Designing a minibinder against a Cyanovirin-N domain-containing protein

A tryptophan on a β-strand is the landmark of this site on the target, a Cyanovirin-N domain-containing protein. It begins a short run of aromatic and nonpolar residues flanked by acidic ones, and the site extends to a helix where an aspartate and an arginine sit side by side.

The target sequence: MSFAASAQNIWLEDGHILVASVQDREGNWQESRIDLDEFIGNEDGWFMWDGVNFSHSANGIQLDGTHLTAELPMRDGGYRERQGIELNDRISNIDGQLVFN

The starting minibinder, 92 residues long: SPEEEARRARRVIEELREVFRRALEESGAEGELRRAVLRLIILLKQLAFYHPGVSLREARAYLRRNAPDFEAPLREVSGEAYELFRRFLEED

A model of the two together, with the target as the first chain:
């Protein structure tokens, strides 16, 4: 289910594209990209799976290993203190490709 | 205090998560049904561990807003887990 155990060189392109080198079923390393804005959003200052476009309003986007953090705007205005979401929970490596599940 | 409330919220959410995890495993559910219940379990993990400062009140409000997405899969897996989820959502 998760990608972390078979991944290296994990980073964010443009604050929302997850890039990693992941192993395919033959053990060969493949570079793969997945756009987190397609399935991560903001709910009242918290990261939410199954949403969209979190990066459009986020401040201070950081990736620490597979843990994505940022400050996100609240519904009533202002920004919530830095919150996080664990990418390894819903992103997998399937035969050398990062996929959302 | 805010710290005590957050610790209590985490404990309650972790207990729910464990109940749902066990119910899923005991059900033998596979495919999309399994994935749907796993999404709820992951959401509870997110609320317990990666949203510092979330209260039970805030967690319930969020889950109520999204409850239709999880009720049917959870009920299919375990009627007991479903009733626990409903009771949790109805508490203030």
């Amino acid at each position: 289910m998760s990608f972390a155990a078979s991944a290296q060189n994990i980073w964010l392109e443009d604050g929302h594209i997850l890039v990693a080198s992941v192993q395919d079923r033959e053990g060969n390393w493949q570079e793969s990209r997945i756009d987190l804005d397609e399935f991560i959003g903001n709910e009242d200052g918290w990261f939410m799976w199954d949403g969209v476009n979190f990066s459009h309003s986020a401040n201070g986007i950081q990736l620490d290993g597979t843990h994505l953090t940022a400050e996100l705007p609240m519904r009533d205005g202002g920004y919530r203190e830095r919150q996080g979401i664990e990418l390894n929970d819903r992103i997998s490596n399937i035969d050398g490709q990062l996929v959302f599940n | 205090s805010p710290e005590e409330e957050a610790r209590r919220a985490r404990r309650v959410i972790e207990e729910l998560r464990e109940v749902f995890r066990r119910a899923l495993e005991e059900s033998g559910a596979e495919g999309e049904l399994r994935r749907a219940v796993l999404r709820l379990i992951i959401l509870l993990k997110q609320l317990a561990f990666y949203h510092p400062g979330v209260s039970l009140r805030e967690a319930r409000a969020y889950l109520r807003r999204n409850a239709p997405d999880f009720e049917a899969p959870l009920r299919e897996v375990s009627g007991e887990a479903y009733e626990l989820f409903r009771r949790f959502l109805e508490e203030d």

That tryptophan is the target's W46. In the starting design it meets the binder's helix 3 and the loop leading into it, while the binder's helix 2 lies against the target's I85, E86, D89 and R90. Each variant below is made from the running best and ranked against it. All structures and outcomes here are computed predictions, and none comes from an experiment.

Q: What does the mutation K45→R do in the binder's helix 2?

A: The modelled interaction gets weaker. K45 rests against the target's D89 and forms a salt bridge with it, whereas the arginine variant cannot be placed on the target with confidence. Both side chains are positive, so charge alone seems insufficient, and arginine's longer reach and broad tip may fit less well.

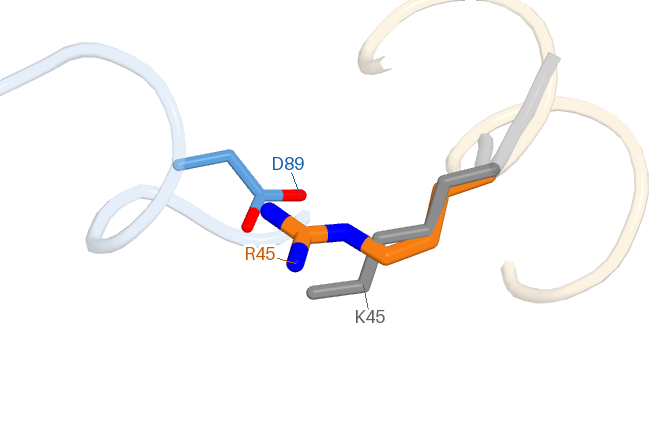
K45→R laid onto the earlier pose beside the target's D89, with the old side chain gray, the new one orange and the target residue blue. In every panel, a dashed line is a polar contact in that particular model; only those that persist from model to model count as bonds in the text.

Q: How does L43→V, in the same helix, fare?

A: It is computed to be unfavorable, and no reliable binding arrangement emerges. The binder's L43 has no consistent contact with the target, so the contacts do not explain this. One possibility is that valine, which branches close to the backbone, supports the helix less well.

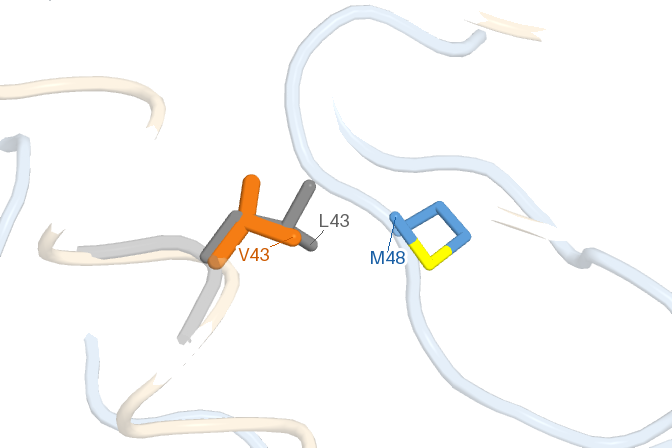
L43→V superimposed on the earlier pose, with the target's M48.

Q: What about H51→F in the binder's loop?

A: This weakens the modelled interaction. H51 lies against the target's W46, but with phenylalanine the binder's placement becomes uncertain. An aromatic ring can pair well with tryptophan, yet this one is larger than histidine's and cannot form ordinary hydrogen bonds, which may matter in this loop.

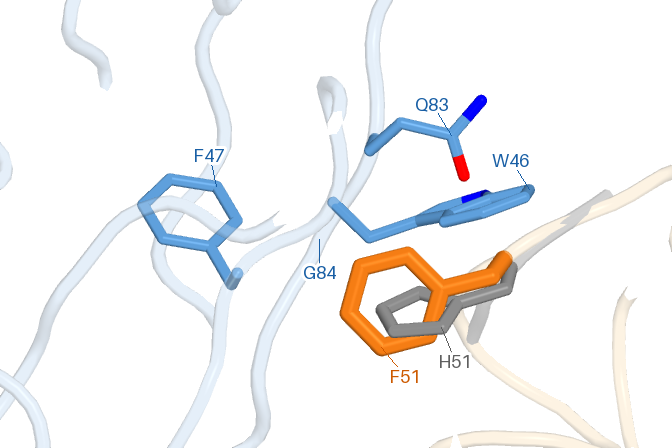
H51→F on the earlier pose, with the target's W46, F47, Q83 and G84.

Q: Does I42→V in helix 2 change anything?

A: The modelled interaction stays about the same. Valine is one carbon smaller but touches the target's D89 and R90 just as isoleucine does, suggesting that the extra carbon contributes little. The running best keeps I42.

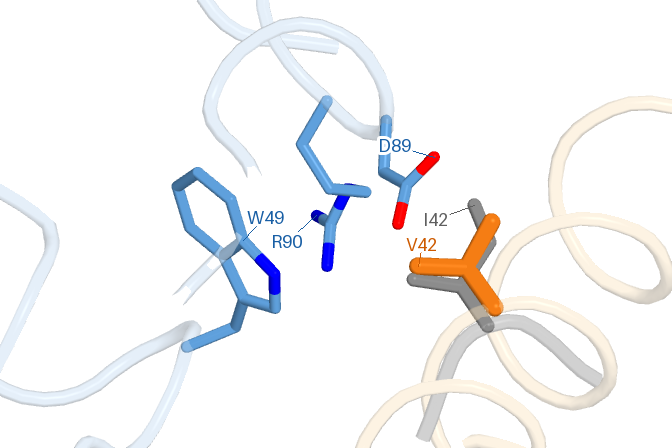
I42→V with the target's W49, D89 and R90.

Q: What follows from Y50→G at the end of helix 2?

A: The mutation is computed to be unfavorable. Y50 sits against the target's H67 and E86, and its backbone hydrogen-bonds to that of the target's G84. The glycine variant has no dependable pose. Glycine could still make a backbone bond, so the missing ring or the added flexibility is the likelier cause.

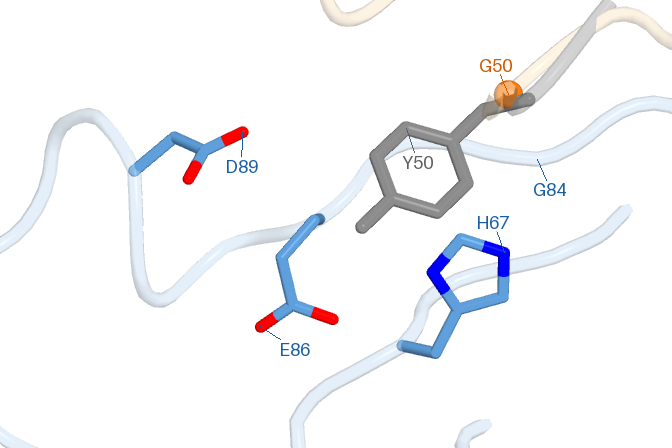
Y50→G overlaid on the earlier pose, with the target's H67, G84, E86 and D89.

Q: And E58→A in helix 3?

A: The modelled interaction weakens. E58 leans on the target's W46, and with alanine the complex is no longer predicted with confidence. Glutamate has a nonpolar stem that can lie along a ring, and alanine may be too short to replace it.

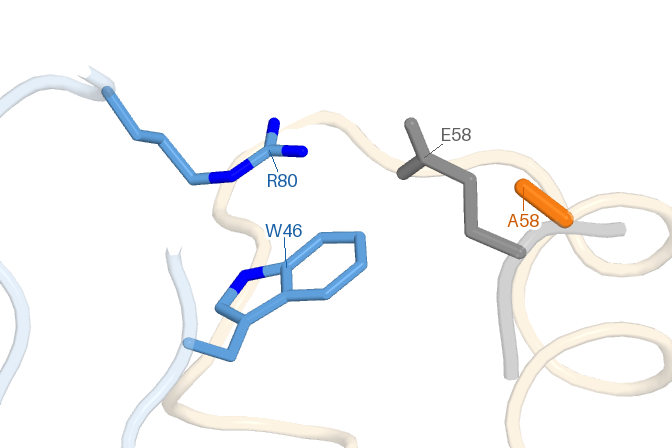
E58→A on the earlier pose, with the target's W46 and R80.

Q: How does the loop respond to H51→P?

A: Proline here is computed to be unfavorable. Histidine's contact with the target's W46 gives way to a complex with no trustworthy geometry. Proline restricts the backbone and lacks an amide hydrogen, either of which could distort the loop.

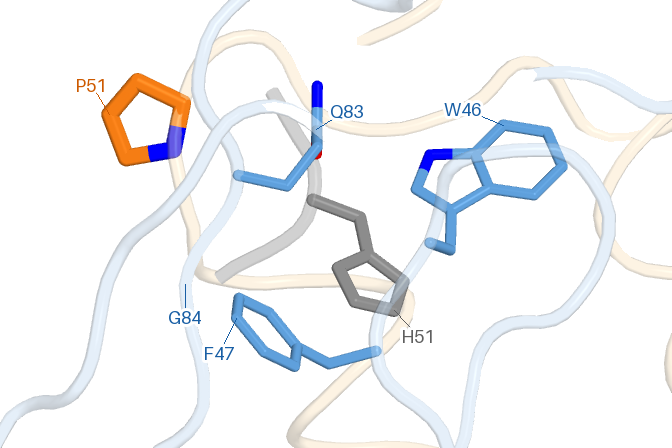
H51→P laid onto the earlier pose, with the target's W46, F47, Q83 and G84.

Q: What is the effect of Y50→H?

A: It makes the modelled interaction weaker and leaves the binder's position unresolved. Histidine keeps a ring at the end of helix 2, but a smaller, more polar one that probably cannot cover the target's H67 and E86 as tyrosine does.

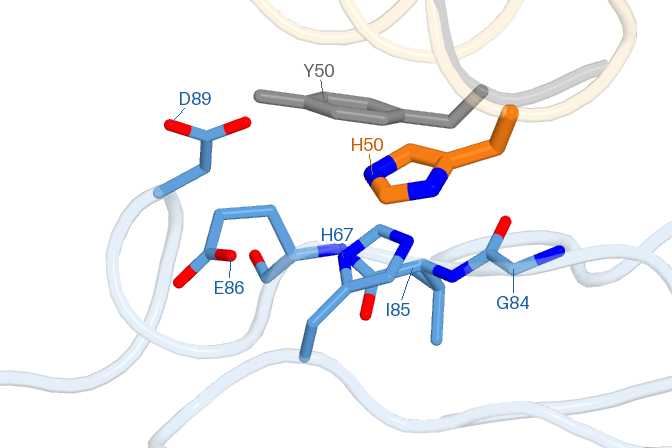
Y50→H on the earlier pose, with the target's H67, G84, I85, E86 and D89.

Q: How does Y50→E compare with the running best?

A: It is computed to be unfavorable, again without a convincing pose. Glutamate would put a negative charge near the target's E86. Since glycine and histidine also fall short, however, loss of tyrosine's broad ring is the simpler shared explanation.

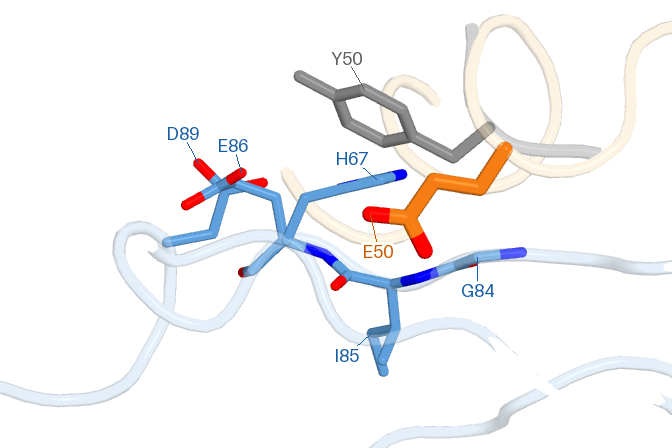
Y50→E superimposed on the earlier pose, with the target's H67, G84, I85, E86 and D89.

Q: What happens with D69→R in helix 3?

A: The modelled interaction gets stronger. The binder's D69 has no lasting contact with the target, while R69 forms a salt bridge with D50 in a target loop. A long, positive side chain appears to reach an acidic partner that a short, negative one cannot use. This variant becomes the running best.

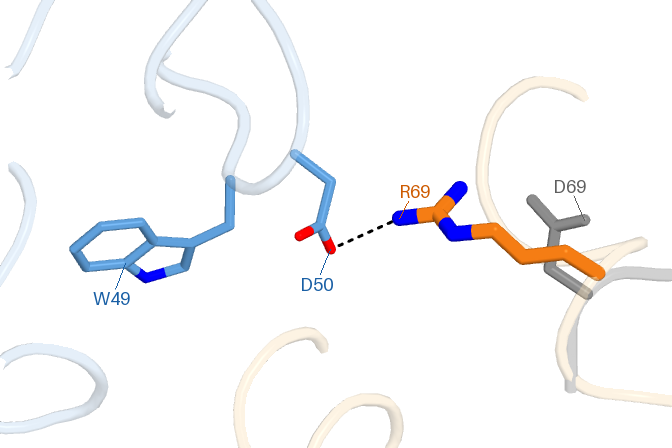
D69→R with the target's W49 and D50.

Q: With R69 in place, what does H51→N do?

A: The modelled interaction gets much stronger, and the mutation is carried forward. N51 touches the target's W46 as histidine does, and the binder's Y62 gains contact with the target's M48. Asparagine is compact and polar, without phenylalanine's bulk or proline's rigidity, so it may let the loop and helix 3 settle more snugly. The contacts only partly account for so large a gain.

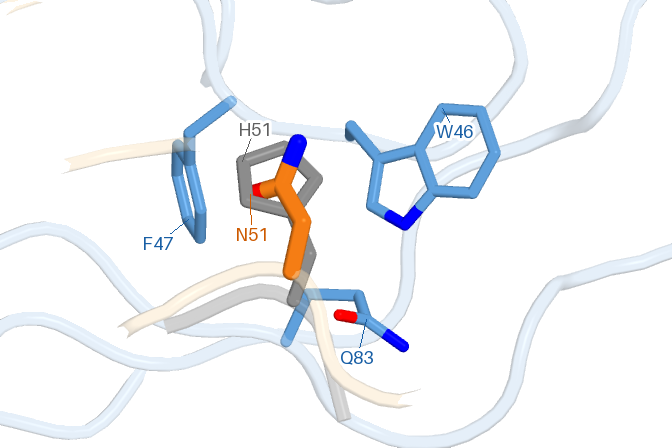
H51→N with the target's W46, F47 and Q83.

Q: How does R65→P in helix 3 turn out?

A: It is computed to be favorable and joins the running best. R65 lies against the target's E43 and forms a salt bridge with it, but also sits near the target's positive R75. P65 only grazes E43. Relief of that repulsion may outweigh the lost bridge, or proline may bend the helix usefully. Proline usually destabilizes helices, and this variant cannot separate its own effect from that of removing arginine.

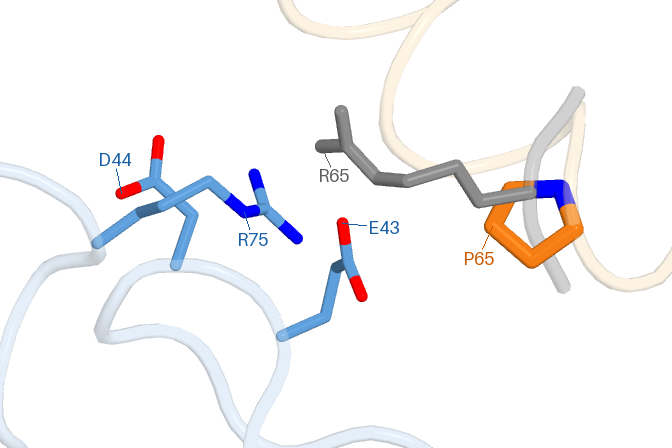
R65→P with the target's E43, D44 and R75.

Q: What comes of E58→D, which keeps the charge?

A: The modelled interaction becomes much weaker. D58 still touches the target's W46, but now lies close to the target's negative D44. New contacts from the binder's L43 to the target's W49, and from the binder's P52 to the target's Q83, do not compensate. Together with the alanine result, this suggests that glutamate's length matters, with repulsion a likely extra cost for aspartate.

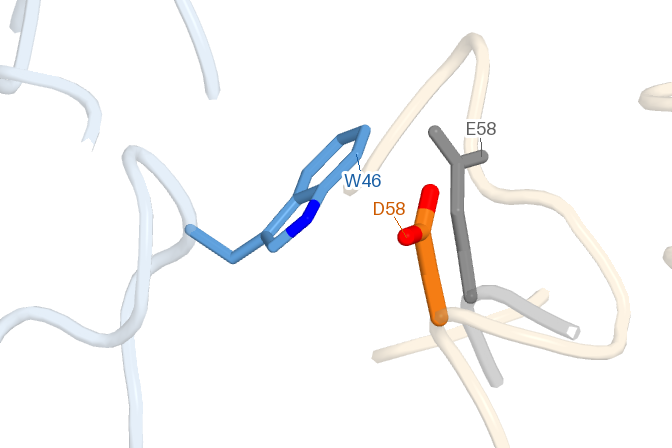
E58→D with the target's W46.

Q: Where does V54→L, in the binder's loop, rank?

A: It is computed to be strongly unfavorable. Both valine and leucine rest on the target's W46, so the contacts offer no explanation. The larger leucine may crowd a space that valine already fills.

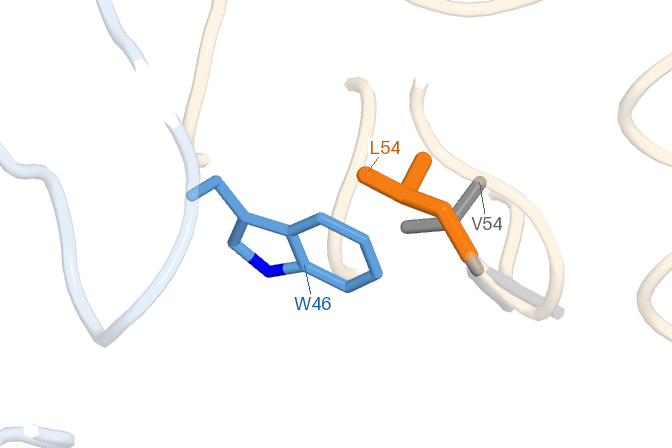
V54→L beside the target's W46.

Q: What does K45→N do in helix 2?

A: The modelled interaction weakens greatly, and no clear docking arrangement remains. Asparagine is short and neutral, so it cannot reproduce lysine's salt bridge with the target's D89. Given the arginine result, the position seems to need lysine's shape as well as its charge.

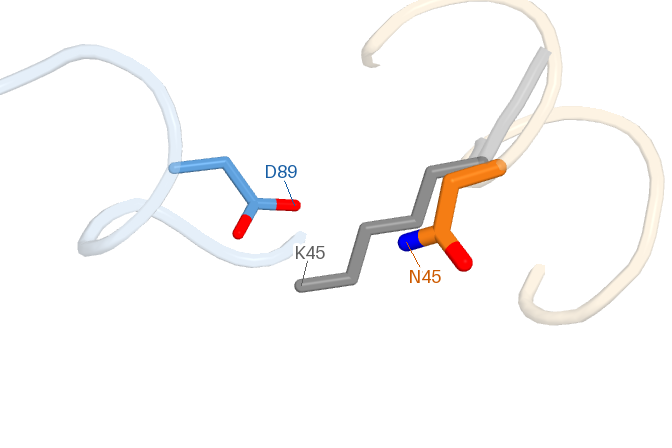
K45→N overlaid on the earlier pose, with the target's D89.

Q: How does Y62→R in helix 3 fare?

A: This mutation is computed to be highly unfavorable. In the running best, Y62 nestles against the target's E43, W46 and M48 and hydrogen-bonds to the backbone of its F47. R62 holds no consistent contact, and the binder adopts a different pose. The tyrosine probably acts as an anchor that a flexible, charged side chain cannot replace.

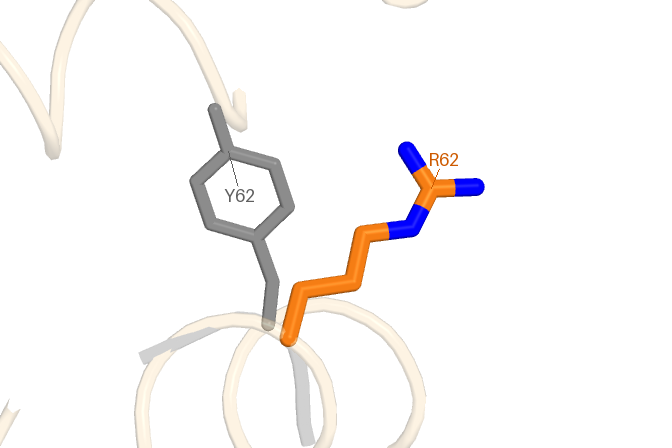
Y62→R with the old binder laid onto the new pose and no target residue near enough to draw.

Q: And Y62→I?

A: The modelled interaction gets far weaker. I62 keeps the contact with the target's M48 but loses those with E43 and W46, along with the hydrogen bond to F47. Nonpolar character alone seems inadequate: both mutations here point to tyrosine's ring and hydroxyl, though neither shows which matters more.

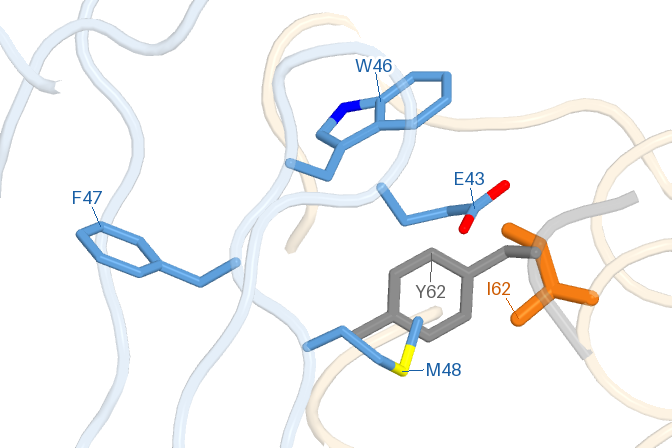
Y62→I with the target's E43, W46, F47 and M48.

Q: Which design ranks best overall?

A: The one carrying H51→N + R65→P + D69→R, whose modelled interaction is much stronger than the starting design's and whose interface is predicted with confidence.

Its sequence: SPEEEARRARRVIEELREVFRRALEESGAEGELRRAVLRLIILLKQLAFYNPGVSLREARAYLRPNAPRFEAPLREVSGEAYELFRRFLEED

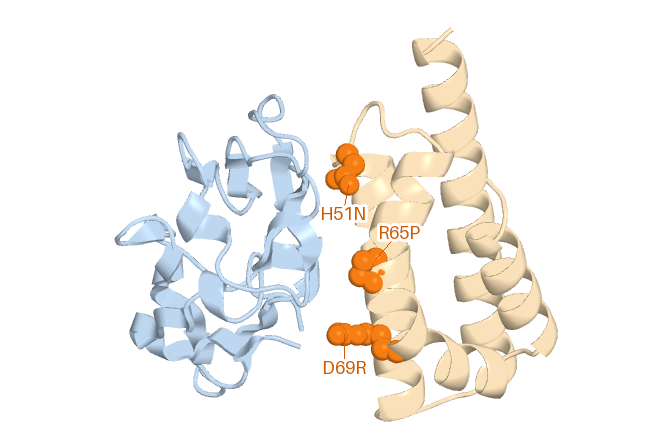
The whole final complex, with the target pale blue, the binder pale orange and the side chains that differ from the start as orange spheres.

Q: What does this target want from a binder?

A: The predictions favor closely fitted side chains around the target's W46: a compact, polar asparagine at binder position 51, a small valine at 54, a full-length glutamate at 58, and a tyrosine at 62 that also reaches the target's M48 and the backbone of F47. Farther along helix 3, they favor arginine at 69 to pair with the target's D50, and proline over arginine at 65, near the target's R75.

On helix 2, they favor lysine at 45 for the target's D89 and tyrosine at 50 against the target's H67 and E86. Position 42 accepts isoleucine or valine, while 43 does better with leucine than valine. The binder's R39 and Q46 hydrogen-bond to the target's backbone at N101 and G84 respectively, though no variant tests them.

The predictions argue against replacing either interface tyrosine, shortening the side chain at 58, enlarging the one at 54, or putting phenylalanine or proline at 51. Even mutations that preserve chemical class, such as K45→R, E58→D and V54→L, are computed to be unfavorable, so at this site length and shape appear to matter alongside charge and polarity.